# Minibinder interactions with a bacterial TfoX/Sxy family protein

Target, a TfoX/Sxy family protein: MAYDETLVVRVRQTLSEMGGADEISMMGGLCFMRGGNMACGVSGERLMVRLGNEAAAKAAKAEDVALLQIGGGRIARAFVTVDPASIADPSSLAAWVSRGVNFADRLPPKNR

Starting binder: HNYTEKDFPLTEEDLKNGPPIIIAAIDEMESEEEMRVFLKVLKKKDIELYKFAKDYLKKHYGLQ

Backbone model:
């Protein structure tokens, strides 16, 4: 049990309204992929969203949003994590998911 | 810069969080040298994440 399956179902359902996503699941987390690029993911109880450097830095000014940290304090500058309380509301979740999808869709597609 | 294992201090929590963390880390890297060191670190810590990362690097970055 490594990630919130209820949150995953909510994200999957949201994505179904936006053309869907490929999923990569492994013991610790699940990635939602658009054209081979990660749009968002679920790890533990947290939603991770790919916004790009500029949008991520702006979003992280809010108390409920942080730049993604990877061990030892490294920062993934294009990604944020969003507090679970801030995505309890369905329209808030959909807004975050849409931002990740929009960013990923602007990236060059990647095939297998 | 000569990358070493100390440049990738992956925690047990990072490993448990899985592919989202691995993809985010890789997509932030600037060189093949950095990516190869990252693979060496992963191979020592978690063989399943290593296999995932290796496949991801091959497909998305052309790393051999």
């Amino acid at each position: 049990m490594a990630y919130d399956e209820t949150l995953v179902v909510r994200v999957r359902q949201t994505l179904s309204e936006m053309g869907g996503a490929d999923e990569i699941s492994m013991m610790g987390g699940l990635c939602f992929m658009r054209g081979g690029n990660m749009a968002c993911g679920v790890s533990g109880e947290r939603l991770m969203v790919r916004l790009g450097n500029e949008a991520a830095a702006k979003a992280a000014k809010a108390e409920d949003v942080a730049l993604l940290q990877i061990g030892g304090g490294r920062i993934a500058r294009a990604f944020v994590t969003v507090d679970p309380a801030s995505i309890a509301d369905p329209s808030s979740l959909a807004a975050w998911v849409s931002r990740g999808v929009n960013f990923a869709d602007r990236l060059p597609p990647k095939n297998r | 810069h000569n990358y070493t294992e100390k440049d990738f201090p992956l925690t047990e929590e990072d490993l448990k969080n899985g592919p989202p963390i691995i993809i985010a880390a890789i997509d932030e890297m600037e060189s093949e040298e950095e990516m190869r060191v990252f693979l060496k670190v992963l191979k020592k810590k978690d063989i399943e994440l290593y296999k995932f990362a290796k496949d991801y690097l091959k497909k998305h970055y052309g790393l051999q």

All structures and binding changes here are computed predictions, not measurements.

## Helix 2 and its flanking contacts

Binder variant D7E+I23L+F52N alters D7, which grazes target R74; I23, which rests on target C31, M33 and M38; and F52, which covers target I24 and M26. Judged against the parent (the best design so far, initially the starting binder), its predicted hold is far looser. No reliable pose emerges. Disrupted hydrophobic packing is a plausible cause, though no mutation is isolated.

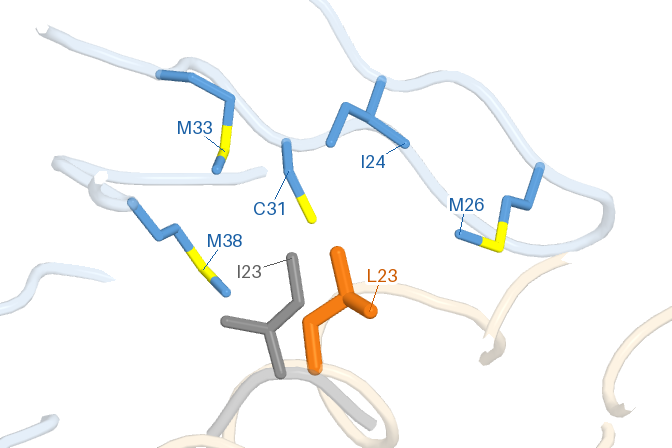
I23L beside target C31, M33 and M38, with the old side chain gray, the new one orange and target residues blue. Here and below, any dashes link polar atoms that lie close in one sampled model; the text goes by what most predictions agree on, which may be fewer bonds.

H60Y changes a helix 4 residue lying against target G36 and K110. The predicted binding call is essentially no change, and the parent stays. Tyrosine keeps both contacts, suggesting that either ring suits this site, although binder N17 loses its backbone hydrogen bond with target G29.

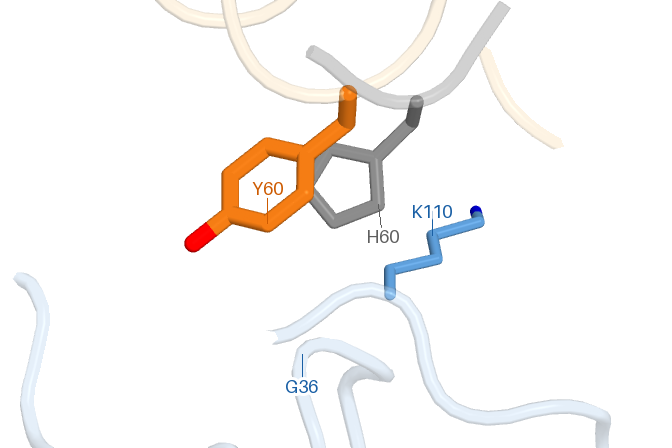
H60Y beside target G36 and K110.

N17M replaces a loop residue that hydrogen-bonds to target G29 and S43. For this binder, it is predicted to be binding-neutral and is not kept. Methionine only brushes the target, and binder D14 loses its hydrogen bond to target G71, so these bonds appear dispensable.

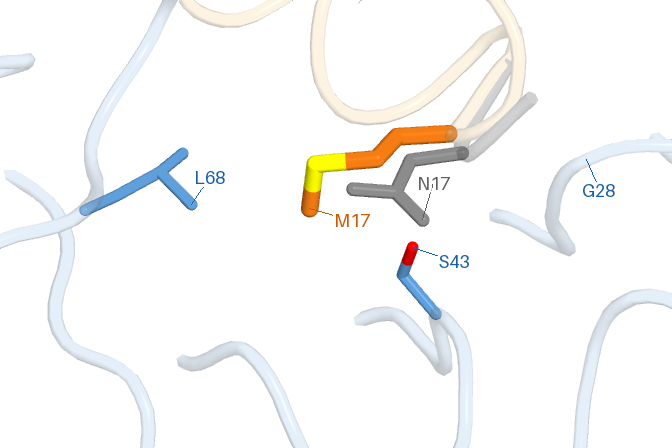
N17M near target G28, S43 and L68.

F8Q+I23M+A24I alters F8, which lies on target R74; I23, on the patch around target C31; and A24, on target F79. Its modelled hold is much looser than the parent's. The binder cannot be placed with confidence, perhaps because the longer or bulkier side chains crowd helix 2 off the surface.

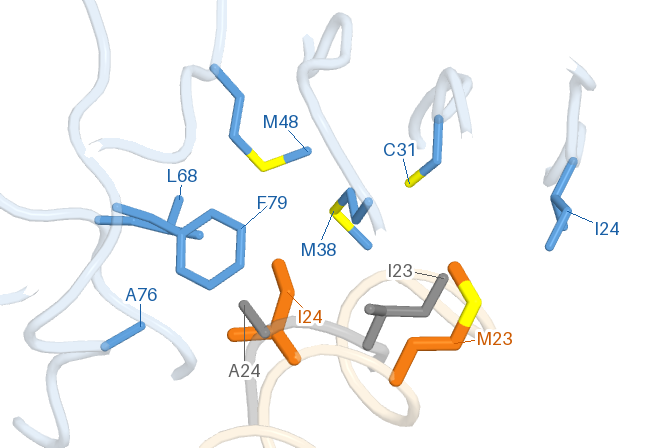
A24I and I23M among target C31, M38, M48 and F79.

In P20F+E28F+H60Y, the original P20 sits on target G29, C31 and M48, and H60 on target G36 and K110. Binder E28 touches target A76 and hydrogen-bonds to the backbone of target R77 and A78. The computed call is a large loss, with no dependable pose. Since H60Y alone is neutral, the phenylalanines are the likelier cause: one may overfill the proline's site, and the other cannot make glutamate's hydrogen bonds.

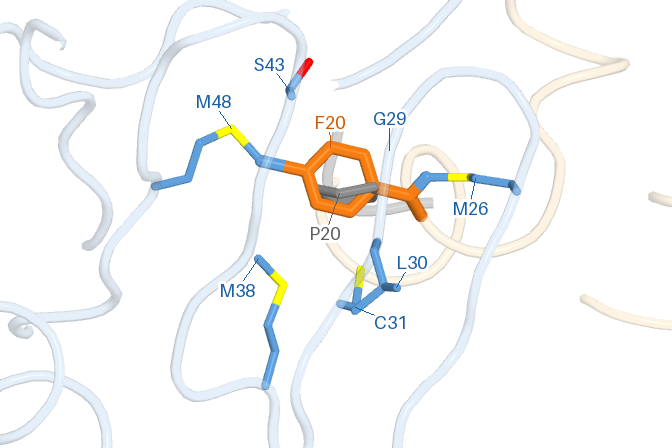
P20F among target G29, C31 and M48.

P19A replaces a proline at the start of helix 2 that touches target M26. It is predicted to help binding and becomes the parent. A19 contacts target S25 and M26 and forms a backbone-to-backbone hydrogen bond with M26, while binder L49 gains contact with target M27. Alanine has the backbone NH that proline lacks, which probably lets it pair with this target strand.

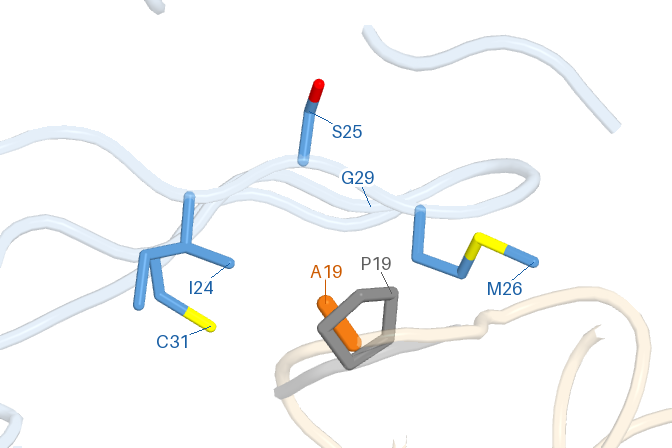
P19A beside target I24, S25 and M26.

## Salt bridges and polar contacts

K16E+N17Y+D27I alters K16, backbone-bonded to target G28; N17, bonded to target G29 and S43; and D27, salt-bridged to target R50. Against the new parent, the predicted hold is far looser. Both backbone bonds survive, but the S43 bond goes, and I27 lies against target R50 and F79 without a charge. Because N17M sheds the S43 bond harmlessly, the missing salt bridge is a stronger suspect.

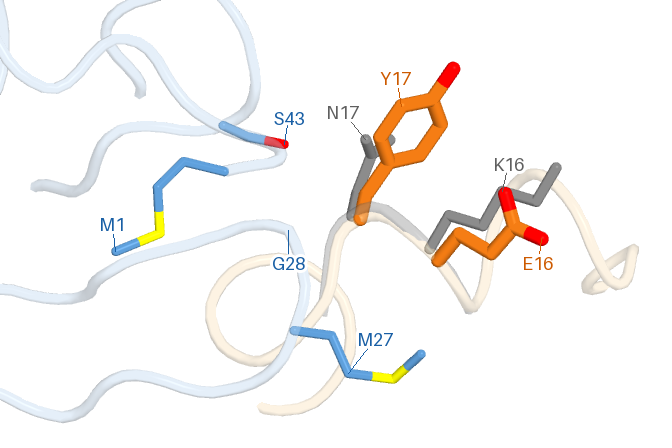
N17Y and K16E near target M27, G28 and S43.

D7E+L15R+E34K changes L15, which skims target M27, and two partners of target R74: D7, bonded through its backbone, and E34, through a salt bridge. The predicted call is a large loss. E7 and R15 only graze the target, and K34 makes no lasting contact. Placing a positive charge where an acid paired with arginine may explain much of this.

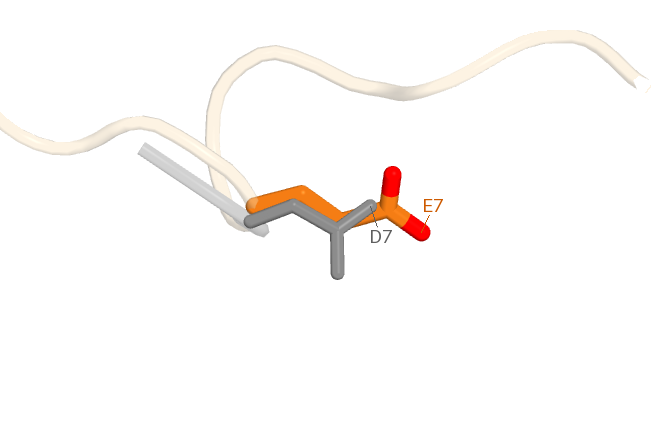
D7E, with no target residue close enough to be drawn.

D14I+D27R+E28I replaces three acids: D14, which contacts target I70 and G71; D27, paired with target R50; and E28, which touches target A76 and F79 and bonds to the backbone between them. The combination is predicted to hinder binding severely. No convincing pose remains, plausibly because arginine repels target R50 and isoleucine side chains cannot hydrogen-bond.

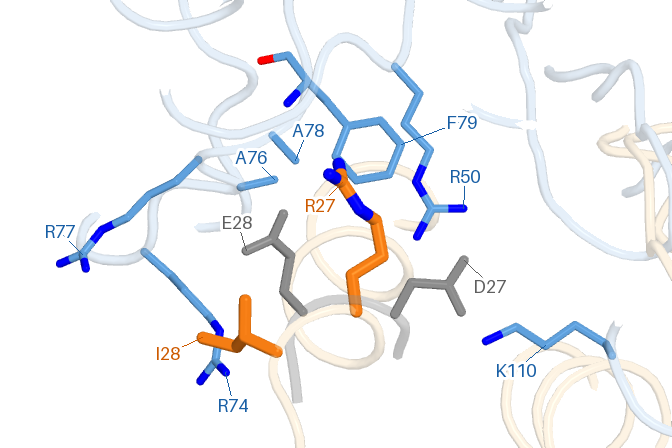
E28I and D27R laid onto the parent's pose, near target R50, R77, A78 and F79.

T11V+E28W+E48N alters T11, against target G71; E28, at the target's A76–A78 loop; and E48, at the fringe of target M26 and M27. The modelled hold is much weaker than the parent's. V11 disengages, N48 stays marginal, and W28 lies on target R74 without the glutamate's hydrogen bonds. Aromatic bulk seems a poor substitute for that polar anchor.

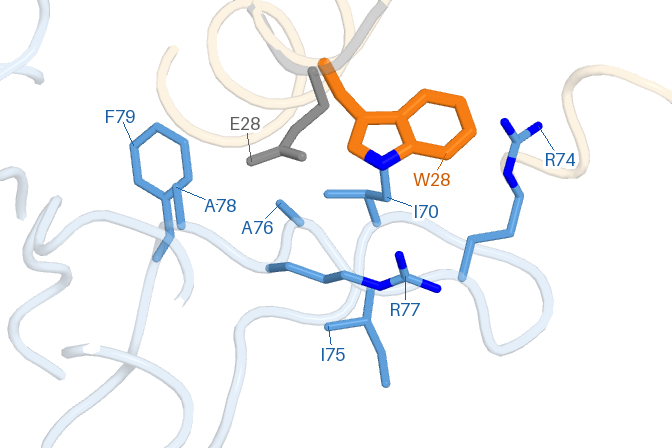
E28W near target R74, A76, R77 and A78.

## Around the target's I70 loop

I21L changes a helix 2 residue resting on target L68 and I70. The computed call is no appreciable change, and the parent stays. Leucine keeps only the I70 contact. Binder D14 loses its contacts with target I70 and G71, while binder P9 gains one with target G72, possibly in compensation.

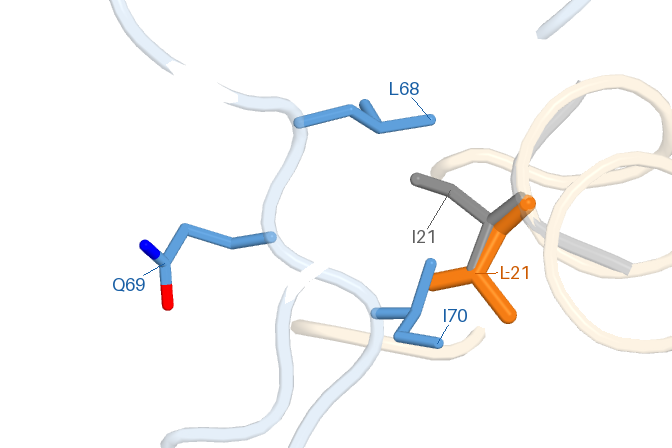
I21L beside target L68, Q69 and I70.

D14Q+E28W+D46F alters D14, at target I70 and G71; E28, bonded to target R77 and A78; and D46, which grazes target M27. It is expected to hinder binding greatly. Q14 bonds to the backbone of target Q69 and G71, F46 has no stable contact, and W28 leans on target I70 and R74. Position 28 again loses its hydrogen bonds, and binder E34 loses its salt bridge, suggesting that tryptophan disturbs this region.

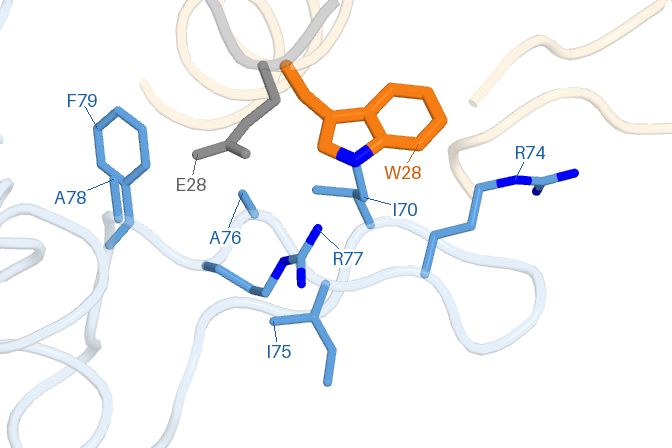
E28W near target I70, R74, R77 and A78.

## The rim and the helix 2 face

N17M+D46S+H60Y alters N17, bonded to target G29 and S43; D46, near target M27; and H60, which touches target G36 and K110 and bonds to the G36 backbone. Its predicted hold is firmer, and it becomes the parent. Y60 loses that bond but additionally reaches target I24, while M17 and S46 make little or no contact. Binder P9, L10 and D14 gain packing against target G71 and G72. N17M and H60Y are each neutral in the starting binder, so the gain could reflect D46S, the combination or the presence of A19.

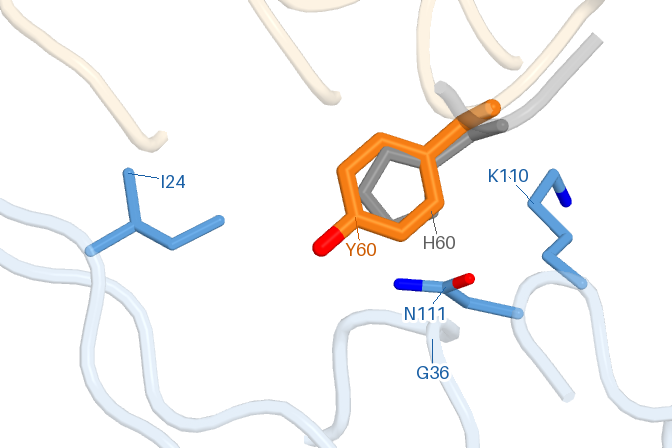
H60Y among target I24, G36 and K110.

D7E+A19M+I23R changes D7, backbone-bonded to target R74; A19, lying along target I24 to M26; and I23, now against target I24, C31 and M38. The predicted call is a large loss, and no reliable pose is found. Burying arginine in a hydrophobic patch is probably costly, and methionine may crowd the target strand.

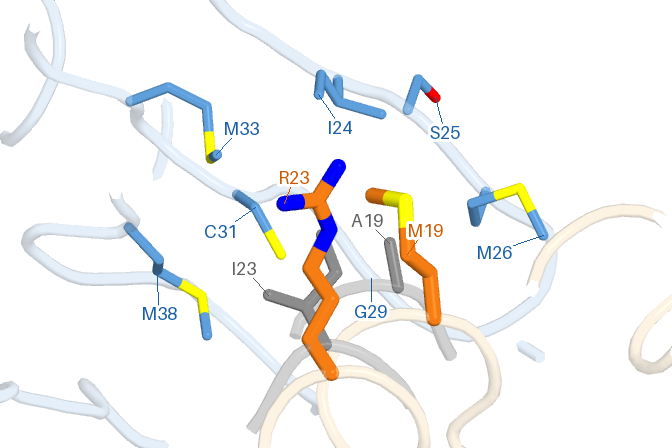
I23R and A19M among target I24, M26, C31 and M38.

K6S+E13K+E33N changes three binder residues with no persistent target contact. It is predicted to help binding and is carried forward. The new residues also stay clear of the target, and binder D7 loses its bond to target R74. The contacts do not explain the gain.

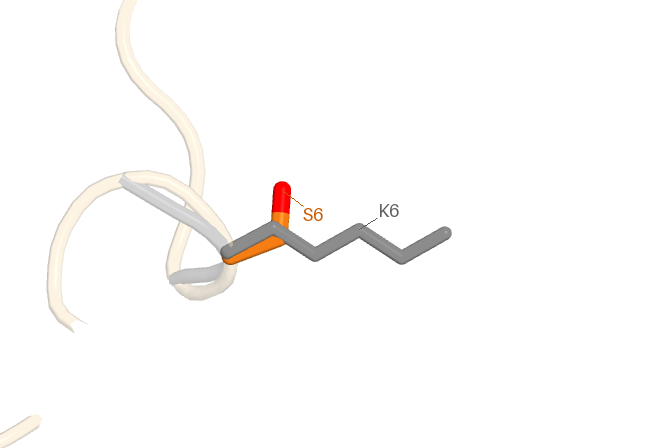
K6S, with no target residue near enough to be drawn.

I21L is tested on this parent, where I21 rests on target I70. The modelled hold is looser, so isoleucine stays. Leucine keeps that contact, and binder K16 and M17 gain backbone bonds, but binder L10, D14 and A19 lose interactions with target G71, G72 and I24, respectively. Given its earlier neutral result, the mutation's effect seems to depend on the surrounding sequence.

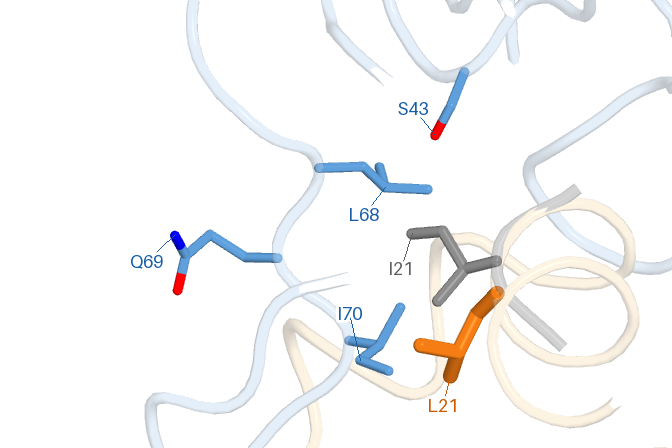
I21L near target S43, L68 and I70.

## The whole interface

The best design is K6S+E13K+N17M+P19A+E33N+D46S+H60Y. It has a confidently modelled interface and is predicted to bind far better than the starting binder.

Final binder: HNYTESDFPLTEKDLKMGAPIIIAAIDEMESENEMRVFLKVLKKKSIELYKFAKDYLKKYYGLQ

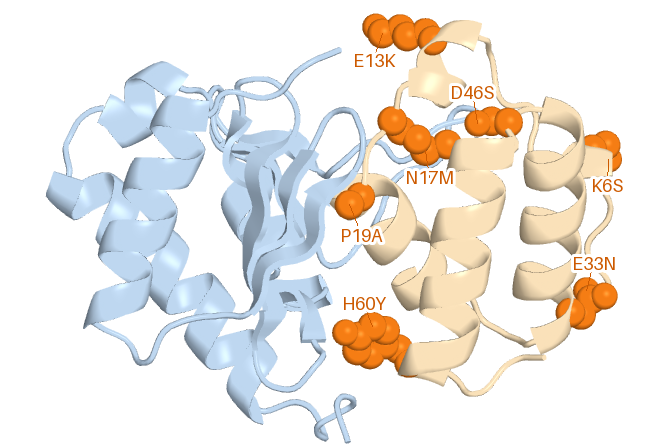
The final complex, with the target pale blue, the binder pale orange and side chains that differ from the start as orange spheres.

The predictions favor an interface built on binder helix 2. The clearest preference is alanine over proline at position 19, where the backbone can then bond to target M26. Compact nonpolar residues follow: P20 and I23 on the patch around target C31, A24 on target F79, and I21 and A25 on target I70. Binder L49 and F52 extend this packing around target M26, and position 60 accepts histidine or tyrosine against target G36 and K110.

The predictions also favor three binder acids: D27 for target R50, E34 for target R74, and E28 for the backbone of target R77 and A78. They disfavor variants that remove or reverse these charges, enlarge positions 20 or 24, or replace I23. Those cautions all come from combined mutations, so the cost of each alone remains an inference.